Nanobody design against an Smr domain from a Legionellales bacterium

The target was an Smr domain-containing protein from a Legionellales bacterium, possibly a single domain of a longer chain. The site combined its acidic N-terminal stretch, a short strand with the following loop, and the end of a helix.

Target sequence: MNYEYEETVGNNETFNVRKPGVTQNQMRHLKQSKNHHIIDLHGLKFTEAKLALDQAISGKFKILKIIHGKGYHSEDMKPVLKNMVFHDLSDHPKVIAFCSAKPNDGGVGATYVLLKGGS

Starting nanobody: DVQLVESGGGLVQAGGSLRVSCAASGRIFRRYAMGWFRQAPGKEREFVAAITRRYGVPYYADSVKGRFTISRDSAKNTVYLQMNSLKPEDTAVYYCAAGRAISSFDSDDLEKVKYWGQGTQVTVSS

Here is the predicted structure of the unmutated complex.
Amino acid sequence: MNYEYEETVGNNETFNVRKPGVTQNQMRHLKQSKNHHIIDLHGLKFTEAKLALDQAISGKFKILKIIHGKGYHSEDMKPVLKNMVFHDLSDHPKVIAFCSAKPNDGGVGATYVLLKGGS
Amino acid sequence: DVQLVESGGGLVQAGGSLRVSCAASGRIFRRYAMGWFRQAPGKEREFVAAITRRYGVPYYADSVKGRFTISRDSAKNTVYLQMNSLKPEDTAVYYCAAGRAISSFDSDDLEKVKYWGQGTQVTVSS
């Protein structure tokens, strides 16, 4: 993938993405869920993190928590994993909504993801 | 200066079909998700359809689902909106739009759109 064309997300940017057709109730359920399947990408190299994300999205769980960090420890303070997560989730047909985790659950360094049912 | 150029608007009878096109610069086409909004006289600009950059996944407003089809042609850096079974309520100026991601295509927050076209008029007569 040619990632050099993607706009980089902010280190402290809050995600709140409801794709077309997703209701406010579905989004509220995602934000309030206590049953996230957790995938920790923090500390992985980009290619390892990308593979882990792809596998999680292709798996059986409908509600995920992706831990990716804010990018303050990366070269040039760029949020490489956070940016990859944002753009991959935005483009993936199985992803219907995603948002930053609650402040006490990782904040803007983690993302809750709602996937289509029945994949 | 012009980064998105719509074409193909016109007058059509109810029940008819029309295709509008949006030519984008290569940089915009490769970098952004693209789509369409419309604005009828006296109404707010509203989302119609969008297509994602990488996988070409289409999304539609409920009011057009099943009747409109969005597609992209990478060879021409062009996005199309095929509009079938047109109704008088589809009459509007149709705007091409480009944004960072599918989330940019939000009727409630038009500022998420990075680039707007100038619009093309579609008029559906009864």

All complexes described here were modeled, so every structure and binding outcome is a prediction, not a measurement. Numbering runs sequentially along each chain, without an antibody scheme. Replacements were always in the binder, and each variant was compared with the parent, the best design up to that point.

Tyr32 to Ala in CDR1, with Phe105 to Leu in CDR3, was computed to be favorable. Ala32 gave up a hydrogen bond to target Glu7, and neither residue at 105 touched the target steadily. Nearby, binder Arg53 traded its salt bridge with target Glu6 for one with Asp91. The gain may have come from this rearrangement, and the variant became the parent.

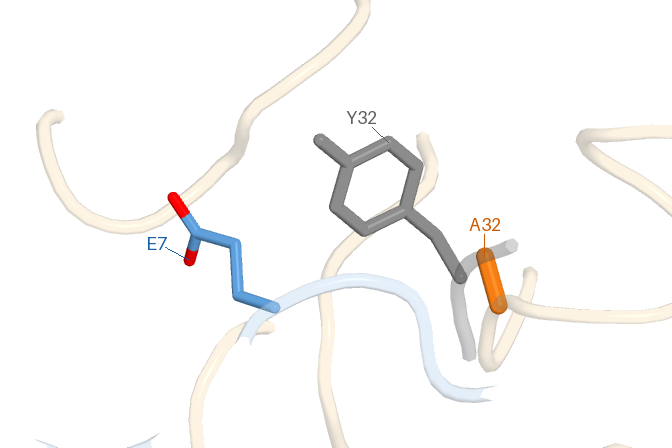
Tyr32 to Ala beside target Glu7, with the old side chain gray, the new one orange and target residues blue. Throughout, dashed lines are the polar contacts of just the one model drawn; only those that persist from model to model count as bonds in the text.

Arg54 to Lys with Tyr59 to Trp, both in CDR2, was predicted to be very damaging. No reliable pose emerged. In the parent, Arg54 formed a salt bridge with target Asp88 but lay near the like-charged Lys50, while Tyr59 rested on target Lys19 and Pro20. Both replacements were conservative, so similar chemistry was evidently not enough.

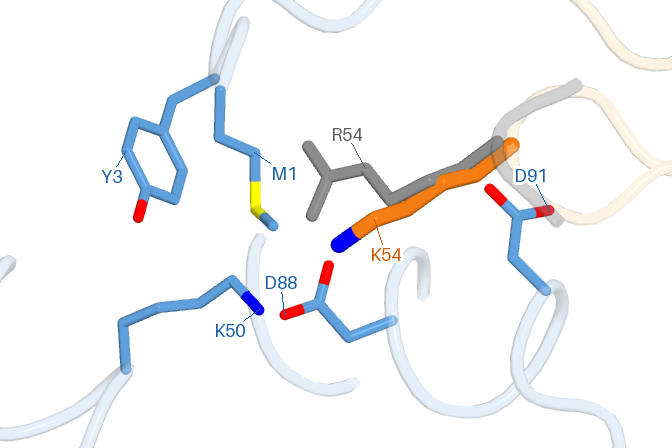
Arg54 to Lys near target Lys50, Asp88 and Asp91.

Arg31 to Asn in CDR1, with Val57 to Trp in CDR2, badly underperformed in silico. The model could not place this binder with confidence. Arg31 had lain along target Glu4, Tyr5 and Glu6, where Asn would offer less reach and no charge. Trp may also have been too bulky for the spot Val57 filled against target Pro93.

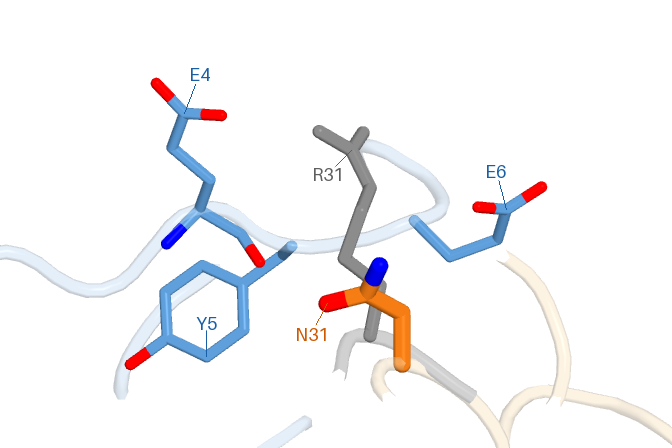
Arg31 to Asn beside target Glu4, Tyr5 and Glu6.

For Arg53 to Asn in CDR2 with Ile102 to Arg in CDR3, the predicted effect was strongly negative. The pose became uncertain. Arg53 had linked two parts of the target, hydrogen bonding to the Glu4 backbone and pairing with Asp91, a span probably beyond Asn. Ile102 had only grazed target Lys19 and Ser90.

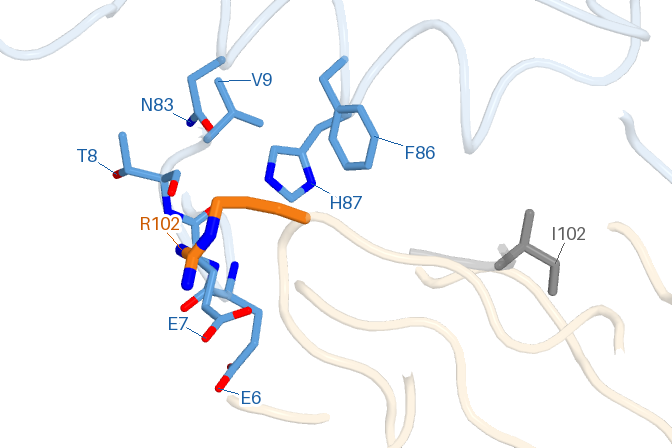
Ile102 to Arg, overlaid on the parent's pose, near target Glu7, Phe86 and His87.

Arg31 to Ile with Tyr59 to Arg was computed to be highly unfavorable. No dependable complex formed in the model. Ile offered nothing to the glutamates beside position 31, and Arg would bring a positive charge to where the tyrosine ring had met target Lys19.

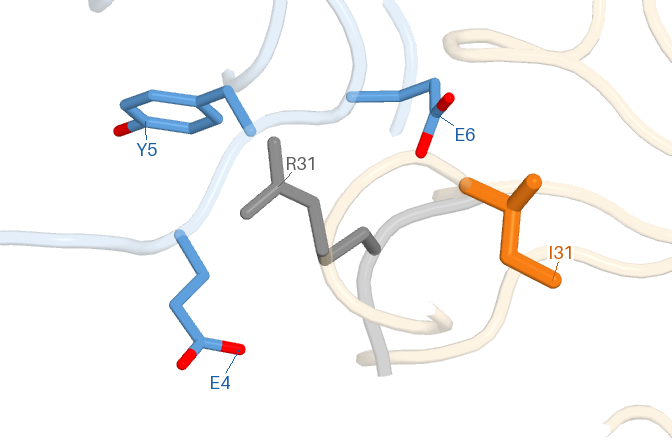
Arg31 to Ile, overlaid on the parent's pose, beside target Glu4, Tyr5 and Glu6.

Tyr55 to Arg in CDR2, with Ile102 to Ser, was predicted to do severe damage. The binding mode was left unresolved. Tyr55 had covered target Asp91, His92 and Pro93, while Ser removed hydrophobic bulk at 102. The pairing left open which change mattered.

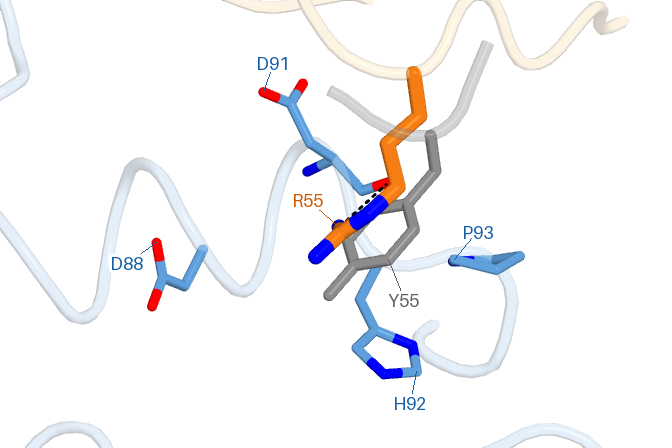
Tyr55 to Arg near target Asp88, Asp91, His92 and Pro93.

Tyr55 to Asp with Pro58 to Thr, both in CDR2, underperformed by a wide margin in silico. There was no convincing pose. Asp would plausibly repel target Asp91, and although Pro58 had no lasting target contact, its loss may have loosened the loop.

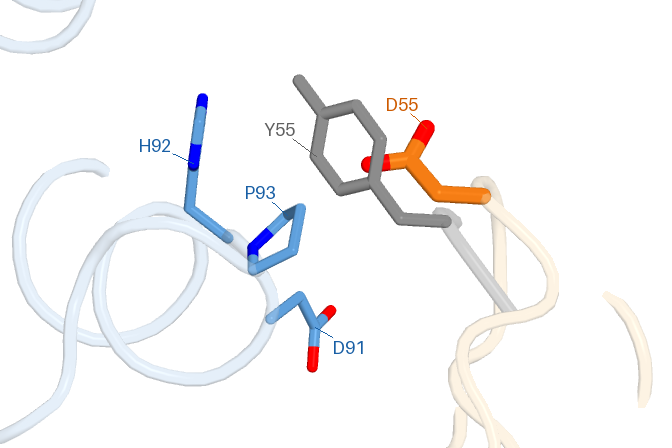
Tyr55 to Asp beside target Asp91, His92 and Pro93.

The predicted effect of Val57 to Lys with Tyr59 to Gln was sharply negative. Placement was again unreliable. Flexible polar side chains had replaced those lying against target Pro93 and Pro20, and probably suited the nonpolar proline rings less well.

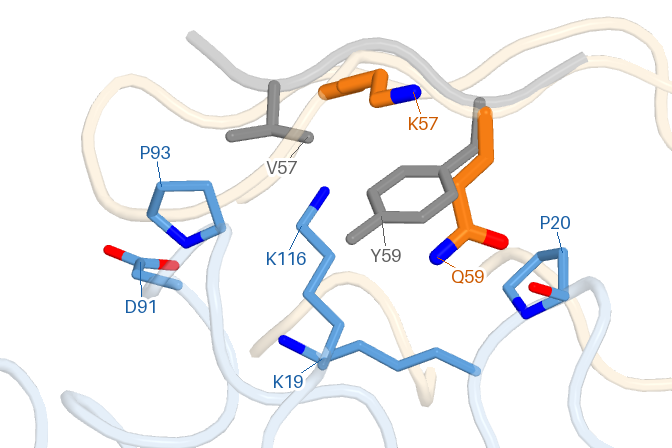
Val57 to Lys and Tyr59 to Gln, overlaid on the parent's pose, near target Lys19, Pro20 and Pro93.

Arg31 to Thr, with Lys114 to Glu in CDR3, was computed to be very unfavorable. The model settled on no clear arrangement. Both parent residues had touched target Glu6, Lys114 through a salt bridge. Removing one positive charge and reversing another likely weakened attraction to this acidic stretch.

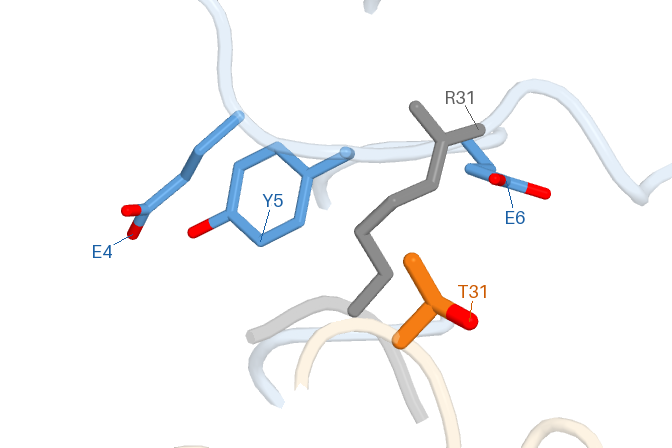
Arg31 to Thr beside target Glu4, Tyr5 and Glu6.

Tyr59 to His, with Tyr115 to Gln in CDR3, greatly underperformed in silico. Its pose could not be trusted. His offered a smaller ring to target Lys19 and Pro20, while Gln might not reproduce the way Tyr115 had both leaned on and hydrogen bonded to target Glu6.

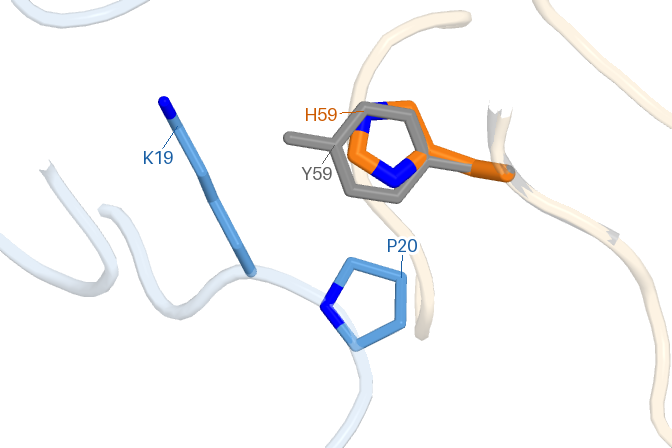
Tyr59 to His, overlaid on the parent's pose, beside target Lys19 and Pro20.

Ala32 back to Tyr, with Ser103 to Gly in CDR3, was predicted to be heavily damaging. Tyr32 regained its hydrogen bond to target Glu7, but binder Arg30 and Arg31 lost contact with target Glu4. Gly103 only brushed target Val17 and Arg18, whereas Ser had sat against Val17. These losses apparently outweighed the restored bond.

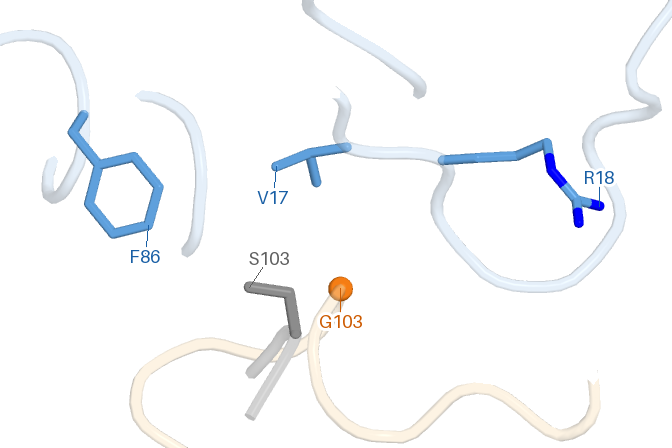
Ser103 to Gly near target Val17, Arg18 and Phe86.

For Tyr59 to Trp with Ile102 to Leu, the predicted effect was markedly negative. No credible pose remained. Trp may have fitted target Lys19 and Pro20 poorly. Every variant altering Ile102 had lost its pose, which that residue's faint contacts did not explain.

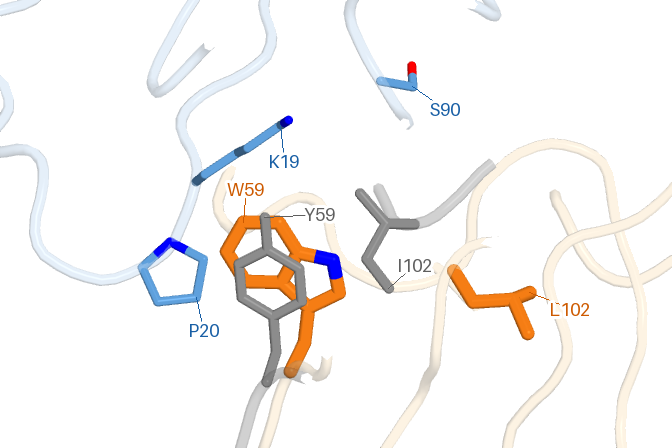
Tyr59 to Trp and Ile102 to Leu near target Lys19, Pro20 and Ser90.

Tyr55 to Arg with Ser103 to Tyr outperformed the parent by a wide margin in silico. The pose shifted, and Arg55 made a salt bridge and a backbone hydrogen bond with target Asp91. Tyr103 lay against target Lys19, Pro20 and Ser90 and hydrogen bonded to the Ser90 backbone, where the small Ser had touched Val17. Binder Thr52 and Arg53 gained hydrogen bonds to Asp91, though Arg53 lost its salt bridge, and Tyr59 gained one to Lys19. Arg55 had fared badly alongside Ser102, so its value seemingly depended on context. Both replacements were carried forward.

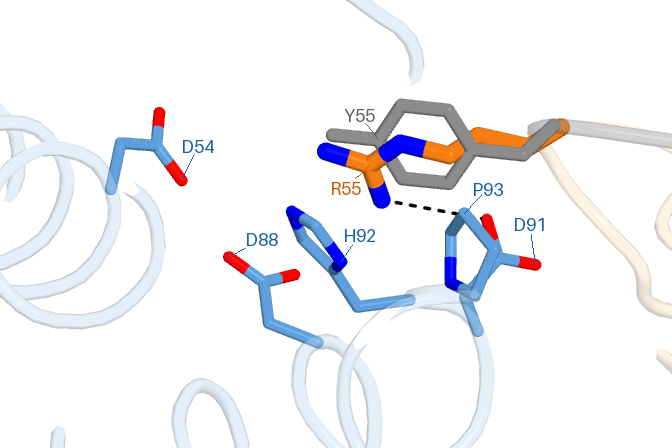
Tyr55 to Arg near target Asp88, Asp91, His92 and Pro93.

Arg31 to Lys with Tyr59 to Arg was computed to be strongly unfavorable. Confidence in the pose collapsed. Arg31 had run along target Glu4 to Glu6, with a main-chain hydrogen bond to Glu6, and keeping its charge did not rescue the variant. Arg59 may again have been repelled by target Lys19.

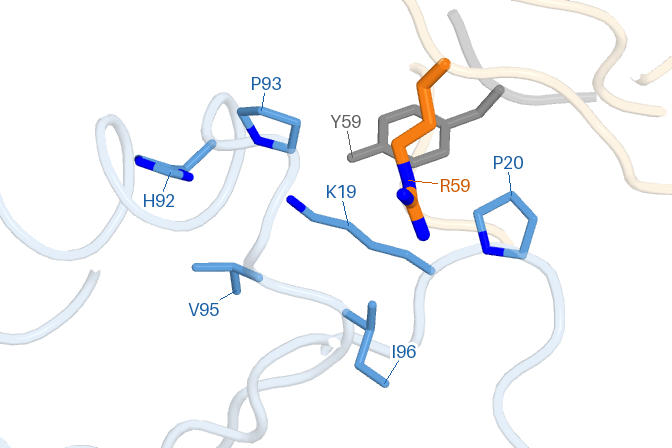
Tyr59 to Arg near target Lys19, Pro20, His92 and Pro93.

Tyr59 to Trp, with Asp106 to Arg in CDR3, underperformed in silico. Trp still touched target Lys19 and Pro20 but lost the hydrogen bond to Lys19. Arg106 turned a salt bridge with target Arg18 into a meeting of like charges. Binder Ser104 and Leu105 also lost their hydrogen bonds to the Arg18 backbone, suggesting that the loop had been pushed out of position.

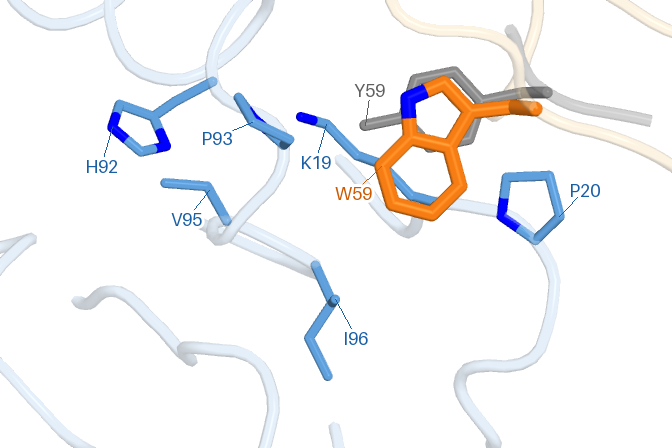
Tyr59 to Trp near target Lys19, Pro20, His92 and Pro93.

Ala33 to Met in CDR1, with Arg54 to Val, was predicted to be advantageous. Met33 just reached target Ser90, where Ala had made no steady contact. Val54 kept the backbone hydrogen bond to target Asp91, nestled against that residue and removed the positive charge near target Lys50. Relieved repulsion was a plausible reason, consistent with the poor result for the Lys54 variant, though neither replacement was tested alone. Both were kept.

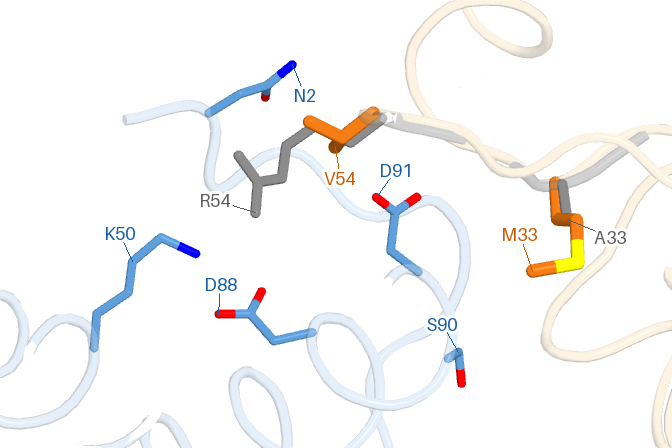
Arg54 to Val and Ala33 to Met near target Lys50, Ser90 and Asp91.

That variant was the best overall, with a confidently modeled interface and a large predicted advantage over the start. It carried Ala32, Met33, Val54, Arg55, Tyr103 and Leu105.

Final nanobody: DVQLVESGGGLVQAGGSLRVSCAASGRIFRRAMMGWFRQAPGKEREFVAAITRVRGVPYYADSVKGRFTISRDSAKNTVYLQMNSLKPEDTAVYYCAAGRAIYSLDSDDLEKVKYWGQGTQVTVSS

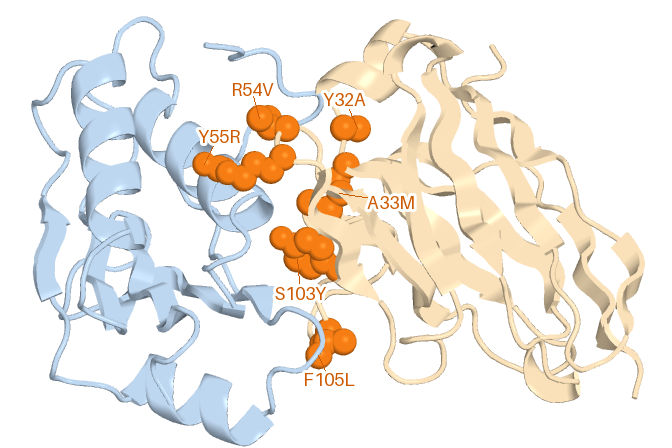
The final complex, with the target pale blue, the binder pale orange and side chains that differ from the start as orange spheres.

Overall, the predictions favored positive binder residues facing the acidic N-terminal stretch: Arg27, Arg31, Arg100 and Lys114 paired with target Glu6, Glu4, Glu13 and Glu7 respectively, and Tyr115 hydrogen bonded to Glu6. Around target Asp91 they favored hydrogen bonds from binder positions 52 to 55, with Arg at 55, uncharged Val at 54 and compact Val57 on target Pro93. Target Lys19 and Pro20 were best met by Tyr59, Tyr103 and Leu105, and target Arg18 by backbone hydrogen bonds and acidic Asp106.

The predictions argued against positive charge near target Arg18, Lys19 or Lys50, acidic residues facing target Glu6 or Asp91, Gly at binder position 103, and replacing binder Arg31, Tyr59 or Ile102, even conservatively. Because replacements always came in pairs, each single-position preference remained an inference.